Side-chain substitutions in a nanobody against an NTF2 family protein

The target is a nuclear transport factor 2 (NTF2) family protein from Actinomycetes. The site spans helices, strands and loops, includes the C-terminal tail, and mixes hydrophobic and charged side chains.

Target sequence: MPSSASKPSPGLTADDRAEISDLIAGYGVFQDRREFYRLAEVFTDDVVFEYPVGALNGLREFRAFLDKALFLDKGSDGWTAAQHMMHTTLVEEDGDEASGFIHVTAHHAVGSLPARPEQVYTITGTYRDQYVRTGAGWRISHRLFTPITIVGDRAALGMAY

Starting nanobody: QVQLQESGGGLVQAGGSLRLSCAVSGSVSRILGNDWYRQAPGKQRELVASLFFGVFANYADSVKGRFTITRDNAKNTVYLQMNSLKPEDTAVYYCHALIVTTGGSATVGDYWGQGTQVTVSS

Backbone model:
């Protein structure tokens, strides 16, 4: 009987789950508020972001990709408002780490608010995350984005790559 | 160090077809996105087709149903199949790619080809 042969991690505490919930929310809120420097509070420096046809290796690559994907490299006018809404989430133990599944909607509007349908571009999809403990707390170390729908016309909004 | 080379342009009669190719070479680690633009004389450059996340194609209204963007990841090449061509499709066509380069500290950049002329006669 290996009752005390090892001393496993206690699993995810309520505080652990609250901290991971804050990472998930922070990802969206920090982007929507253009507080991009705070993404270091969410991700490990060597995070891997996977997409259907490739990967971004490390936070620096992700930040450079965000500048283009959020239209920030087109001067000061990118989108007027964005909403990264993190919906249904499931967070589970994975040894000393954790994994997550999130439904996500990323809504973007350009021009005047409240926006009309032709001013908006929306992606829905899922994240599959890995979370790790670091000296500074929990961080996302891996994220797989699987897009499901796109609504709106990026080209008509001047929001192509 | 990264180079985009368009090919496949030329003169074609109305109703005909062309396939444009854009080959990406050089210090390329990954291609994150691909677009085709065109510019007719005296007009602003306009987006024709975009391949978002490698899977979601988006098209200008003027070419929907006639043009198709595809990508061959193994060849680092993106294509624009243009069918049922019209005189108003006459333009210089440019490929654009969002690329992660190998080496260095700069990781993601925009790259443009030199353009290829498409001329559609009536």

Residues are numbered sequentially along each chain, not by an antibody scheme. All structures and binding effects here come from computation rather than measurement. Each trial modifies the best design so far, called the template, and is compared with it.

1. F52L shrinks a CDR2 residue that rests on target Y161. With this swap, the nanobody is predicted to bind much like the template, which is kept. L52 only grazes target F65 and Y161, suggesting that the ring contributes little here.

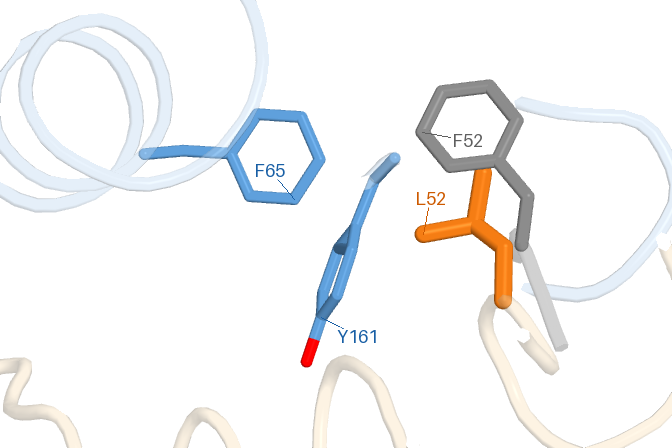
F52L beside target F65 and Y161, with the old side chain gray, the new one orange and target residues blue. Throughout, dashed lines are the polar contacts of just the one model drawn; the text follows the consensus of the predictions, so the two can differ.

2. G33M adds a side chain to CDR1, where glycine scarcely reaches target Y161. Predicted binding improves, and G33M enters the template. M33 lies against target K68 and A69, probably filling unused space. Binder N58 also gains a hydrogen bond to the backbone of target R154, although some packing elsewhere is lost.

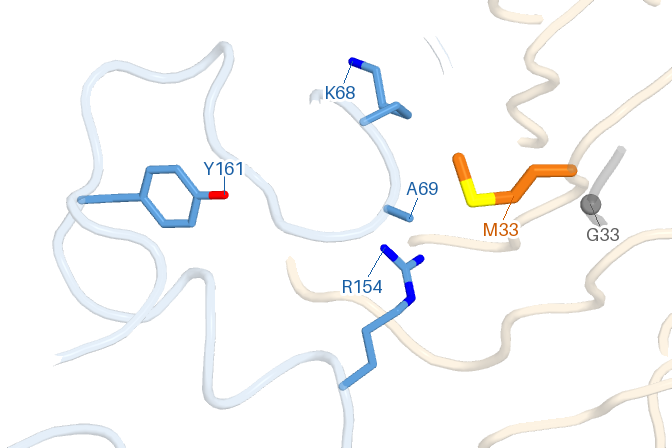
G33M with target K68, A69, R154 and Y161.

3. L32D and S50D replace a CDR1 leucine lying on target L56 and F65 and a CDR2 serine hydrogen-bonded to target R154. Modelled engagement is far worse than the template's, and no reliable pose emerges. Burying a charge against hydrophobic residues is a likely cost, though neither substitution is tested alone.

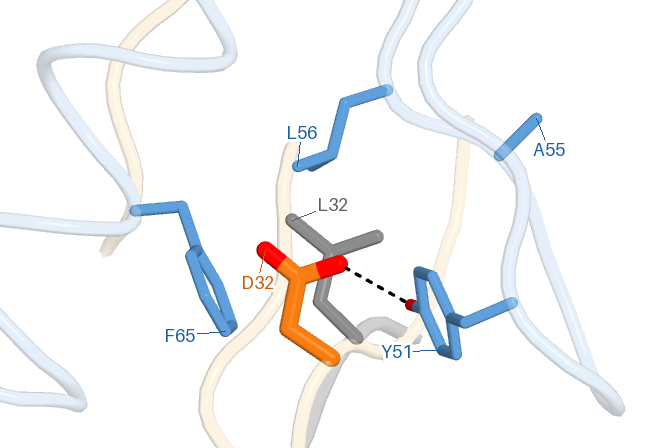
L32D with target Y51, L56 and F65.

4. R30K, F52L and G54D come together. Binder R30 bonds to the backbone of target A55 and pairs with target E61, F52 contacts target F65, A69 and R154, and binder G54 skims target V53. The result is a weaker predicted binder, so the template stays. K30 preserves the arginine's interactions, L52 retains only target F65, and D54 meets target V53. Lost packing or an acid beside valine could be responsible.

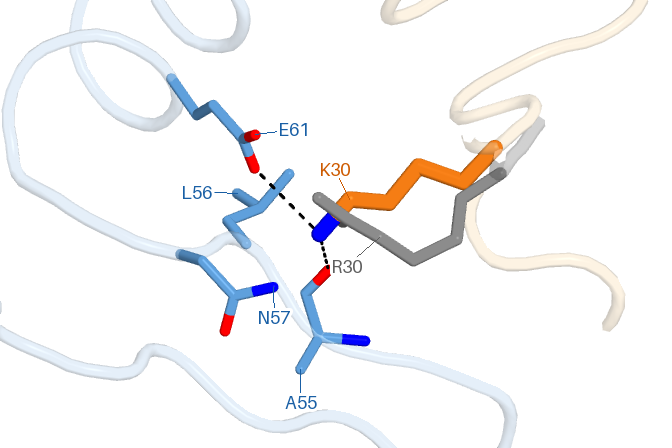
R30K with target A55, N57 and E61.

5. F52M and F53V remove neighboring CDR2 rings, the first touching target F65, A69 and R154, the second target Y51, G54, L56 and F65. Computed binding remains comparable, and the template is unchanged. M52 keeps the same partners and V53 keeps most, so these hydrophobic replacements seem adequate in this setting.

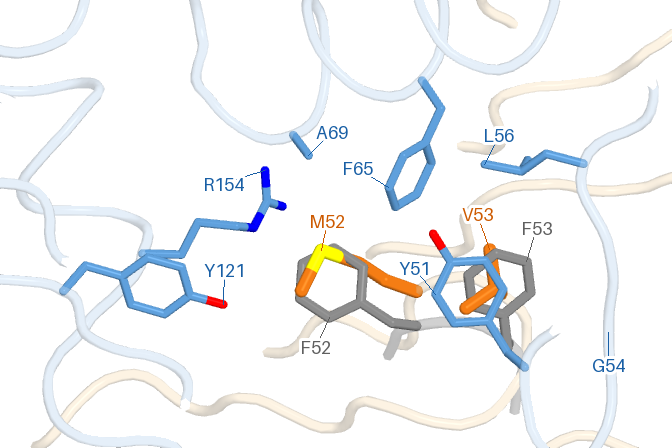
F52M and F53V with target Y51, L56, F65, A69 and R154.

6. M33E, F52D and F56L alter residues that contact, respectively, target K68 and A69; F65, A69 and R154; and P52, P147 and I150. With these in place, the target is predicted to be held better, and all three are carried forward. E33 and D52 form salt bridges to target R154, with E33 also hydrogen-bonding to target Y161 and D52 to target Y121. Binder L56 settles on target I123 and P147. Complementing the arginine's charge plausibly helps, but this trial cannot divide the credit.

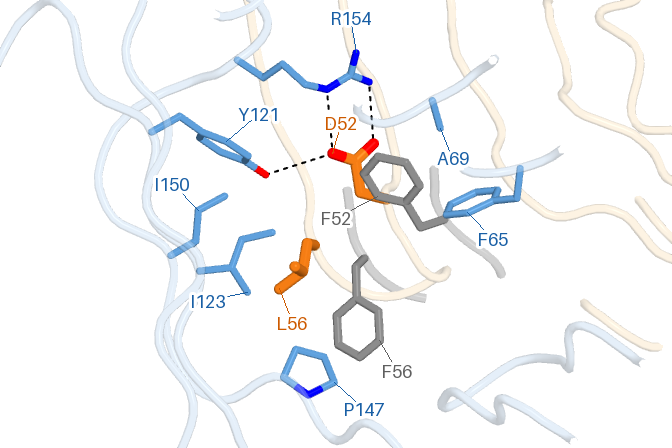
F52D and F56L with target Y121, I123, P147 and R154.

7. F53G removes the ring nestled against target Y51, F65 and F145. The swap leaves a far weaker predicted binder with no dependable pose, and is dropped. Glycine probably empties a hydrophobic pocket and loosens CDR2.

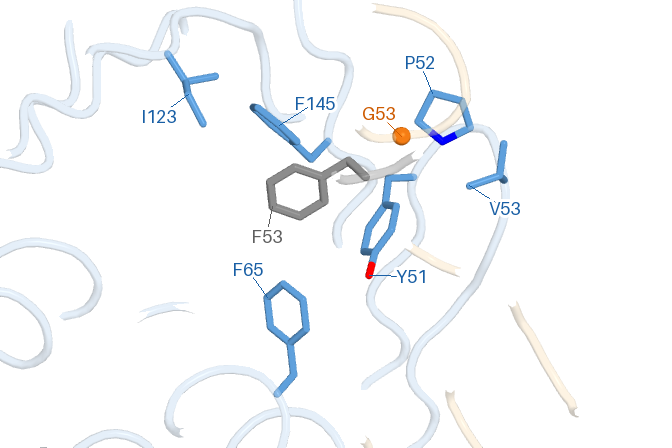
F53G with target Y51, F65 and F145.

8. D35I, D52I and N58L make a polar cluster hydrophobic. Both aspartates pair with target R154, while N58 hydrogen-bonds to that arginine's backbone and to target Y121. Predicted binding deteriorates sharply, and the template stands. The nanobody cannot be placed with confidence, but depriving the arginine of polar partners is a plausible cause.

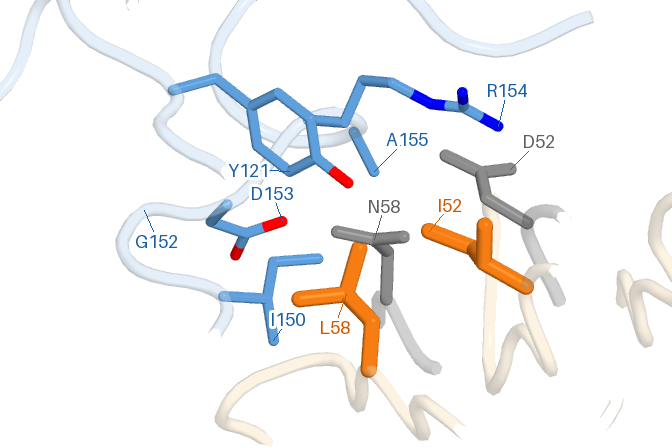
D52I and N58L with target Y121, D153 and R154.

9. R30Y, D35N and L56E change binder residues that contact, respectively, target A55, N57 and E61; R154; and I123 and P147. The modelled variant engages the target less well than the template and is set aside. Y30 trades polar bonds for packing on target G54 and A55, N35 offers target R154 a hydrogen bond instead of a salt bridge, and E56 puts charge against nonpolar target P147 and I150. Any of these could contribute.

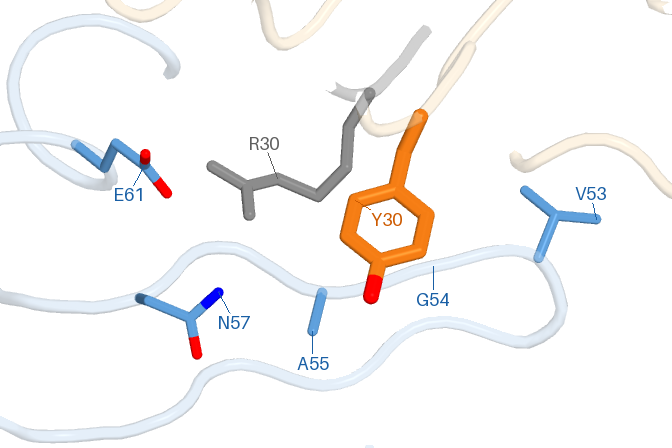
R30Y with target G54, A55, N57 and E61.

10. G54K puts a long, charged side chain where the binder's glycine just brushes target V53. This yields a weaker predicted binder and is not retained. K54 reaches target Y51 and F65, while binder L32 loses target Y51 and binder F53 loses target F145. The lysine seems to intrude on an already occupied aromatic patch.

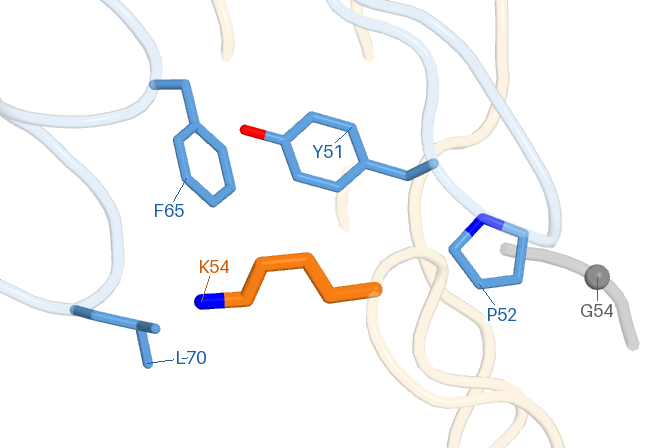
G54K with target Y51, P52, F65 and L70.

11. R30K and E33M replace the arginine contacting target A55, N57 and E61 and the glutamate bonded to target R154 and Y161. Computed binding improves, and both join the template. K30 lies along target G54 and A55, keeping the backbone hydrogen bond but not the salt bridge. M33 rests on target F65 and Y161. With binder D35 and D52 already serving target R154, position 33 may be more useful for packing, though the substitutions are not separated.

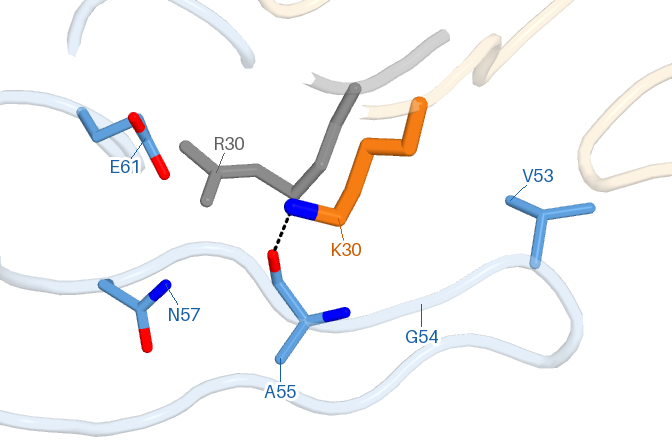
R30K with target G54, A55, N57 and E61.

12. A106D adds an acid in CDR3, where alanine hardly reaches target R60. The target is predicted to be engaged about as well as by the template, which stays. D106 is similarly peripheral, apparently too distant for a useful salt bridge.

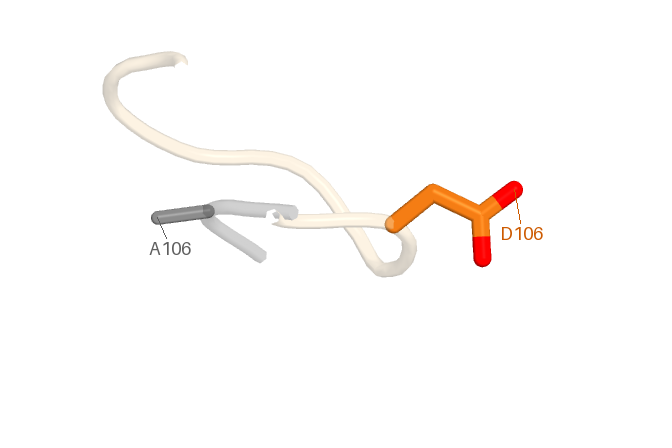
A106D, with no target residue near enough to draw.

13. I31V, S50T and G109S are small changes. I31 and G109 graze target V53 and K68, respectively, and S50 hydrogen-bonds to target R154. Swap them in and expected binding is about level, so none is adopted. V31 and S109 remain marginal, while T50 exchanges the hydrogen bond for packing on the same arginine, suggesting that this bond is dispensable.

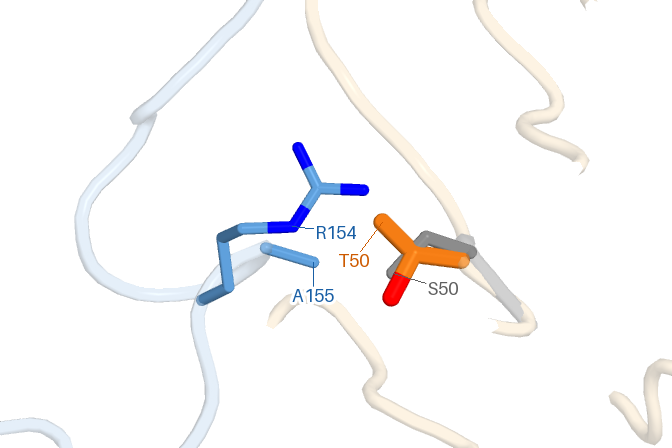
S50T with target R154 and A155.

14. L56I, N58S and V100L are combined. Binder L56 covers target I123, P147 and I150, N58 contacts target Y121, D153 and R154, and V100 skims target L56 and E61. Predicted binding falls steeply, and the set is discarded. I56 loses target I123, S58 hydrogen-bonds to target D153 and the A155 backbone instead of Y121 and R154, and L100 meets target E61. The lost CDR2 contacts may well outweigh the new ones.

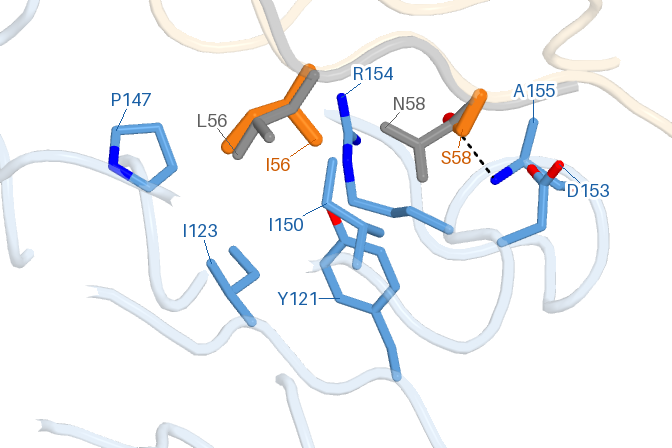
L56I and N58S with target Y121, I123, D153 and R154.

15. D52N neutralizes a partner of target R154, and L98D charges a CDR3 position lying on target F65 and K68. Modelled engagement is worse, so the template holds. N52 loses the salt bridge. D98 gains one with target K68 but leaves target F65, and binder M33 loses its aromatic contacts. The new charge pair apparently cannot repay these losses.

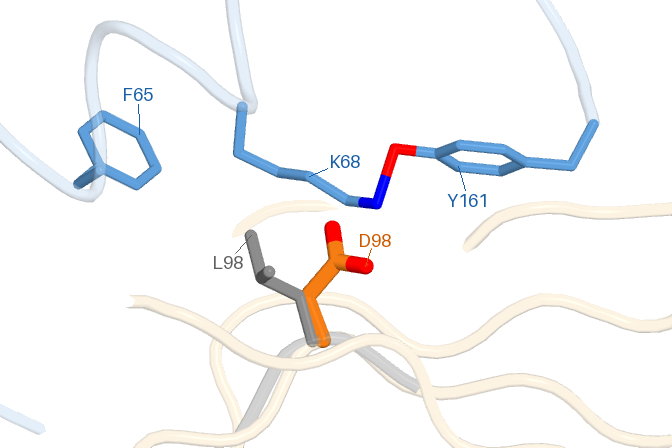
L98D with target F65, K68 and Y161.

16. F53Y adds a hydroxyl to the ring touching target Y51, P52 and F65, and N58L removes the amide bonded to target Y121 and the R154 backbone. The nanobody ends up a weaker predicted binder, and neither is kept. Y53 sits among target Y51, F65 and F145. L58 still touches target Y121 and R154 but lacks the hydrogen bonds, a plausible cost, as is burying the new hydroxyl.

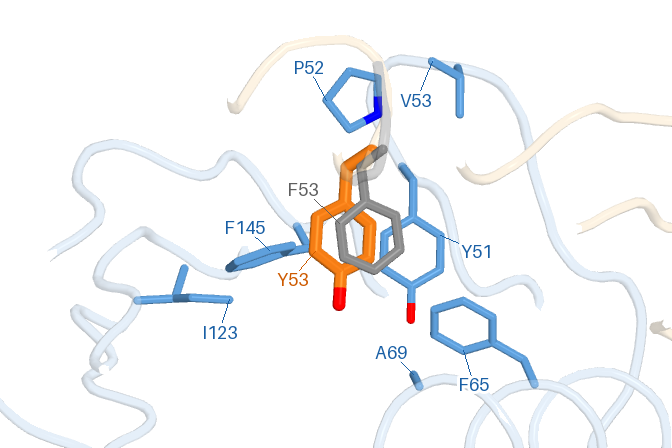
F53Y with target Y51, P52, F65 and F145.

17. F53V, now alone, shortens the side chain contacting target Y51, P52 and F65. Computed binding deteriorates greatly, and phenylalanine stays. V53 reaches only target P147, while binder M33, L56 and N58 each lose some packing. Valine's tolerance in trial 5 may depend on its neighbors, since the hydrophobic M52 and F56 of that binder could compensate for the missing ring.

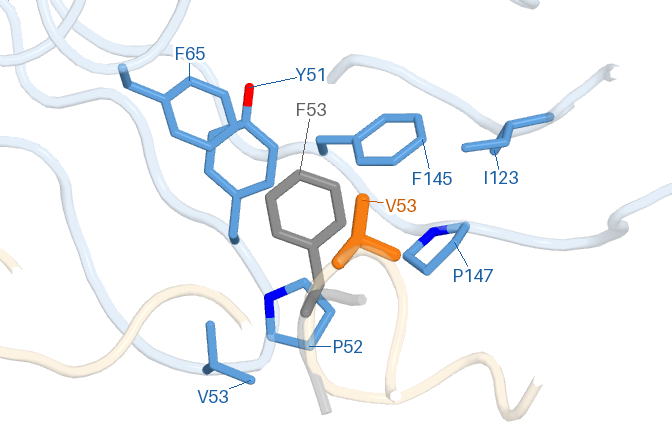
F53V with target Y51, P52, F65 and P147.

18. D52F restores the original phenylalanine in place of the aspartate paired with target R154. Predicted engagement is far worse than the template's, and the substitution is rejected. F52 lies against target F65 and R154 without a salt bridge, and binder M33 shifts from target Y161 toward K68 and A69. This isolated change supports a major role for aspartate in this template, probably through charge pairing.

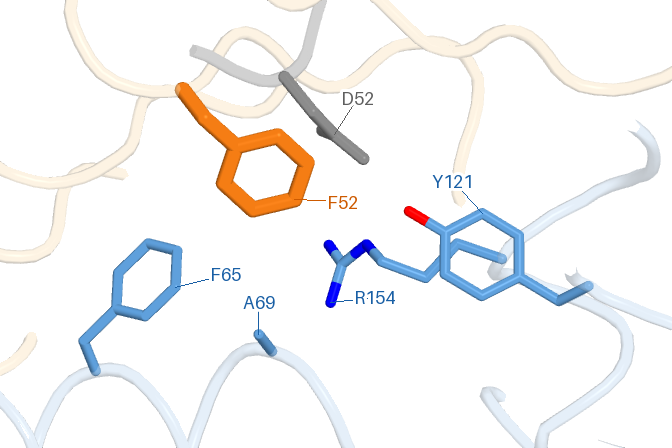
D52F with target F65, A69, Y121 and R154.

The best design overall comes from trial 11 and differs from the start by R30K, G33M, F52D and F56L. It is predicted to bind far better than the starting nanobody, with moderate confidence in the modelled interface.

Final nanobody: QVQLQESGGGLVQAGGSLRLSCAVSGSVSKILMNDWYRQAPGKQRELVASLDFGVLANYADSVKGRFTITRDNAKNTVYLQMNSLKPEDTAVYYCHALIVTTGGSATVGDYWGQGTQVTVSS

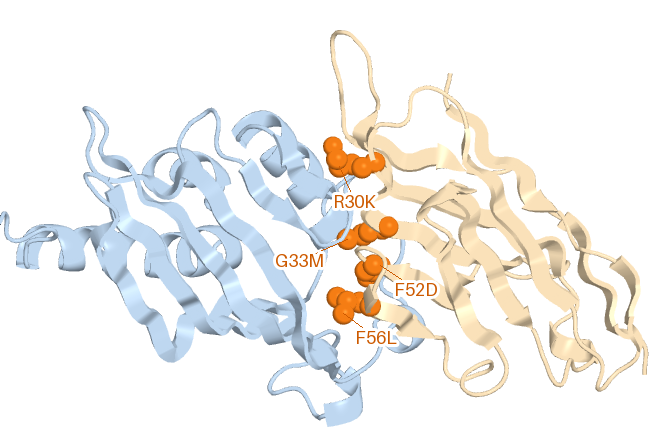
The final complex, with the target pale blue, the binder pale orange and side chains that differ from the start as orange spheres.

The predictions favor a binder that surrounds target R154 with polar partners. Aspartate at binder position 52 has the clearest support. D35 adds a salt bridge and N58 links the arginine's backbone to target Y121, although the evidence for both comes from combined substitutions.

They also favor hydrophobic cover for target Y51, F65 and Y161. Phenylalanine at binder position 53 is central in designs carrying D52, accompanied by L32, M33 and L98. Binder L56 suits the nonpolar patch at target I123, P147 and I150, while lysine or arginine at position 30 can bond to the backbone of target A55.

The models discourage shrinking F53 beside D52, stripping polar partners from target R154, and placing charges against hydrophobic surface, most directly at binder position 54. The changes tried at peripheral binder positions 31, 106 and 109 bring no predicted gain.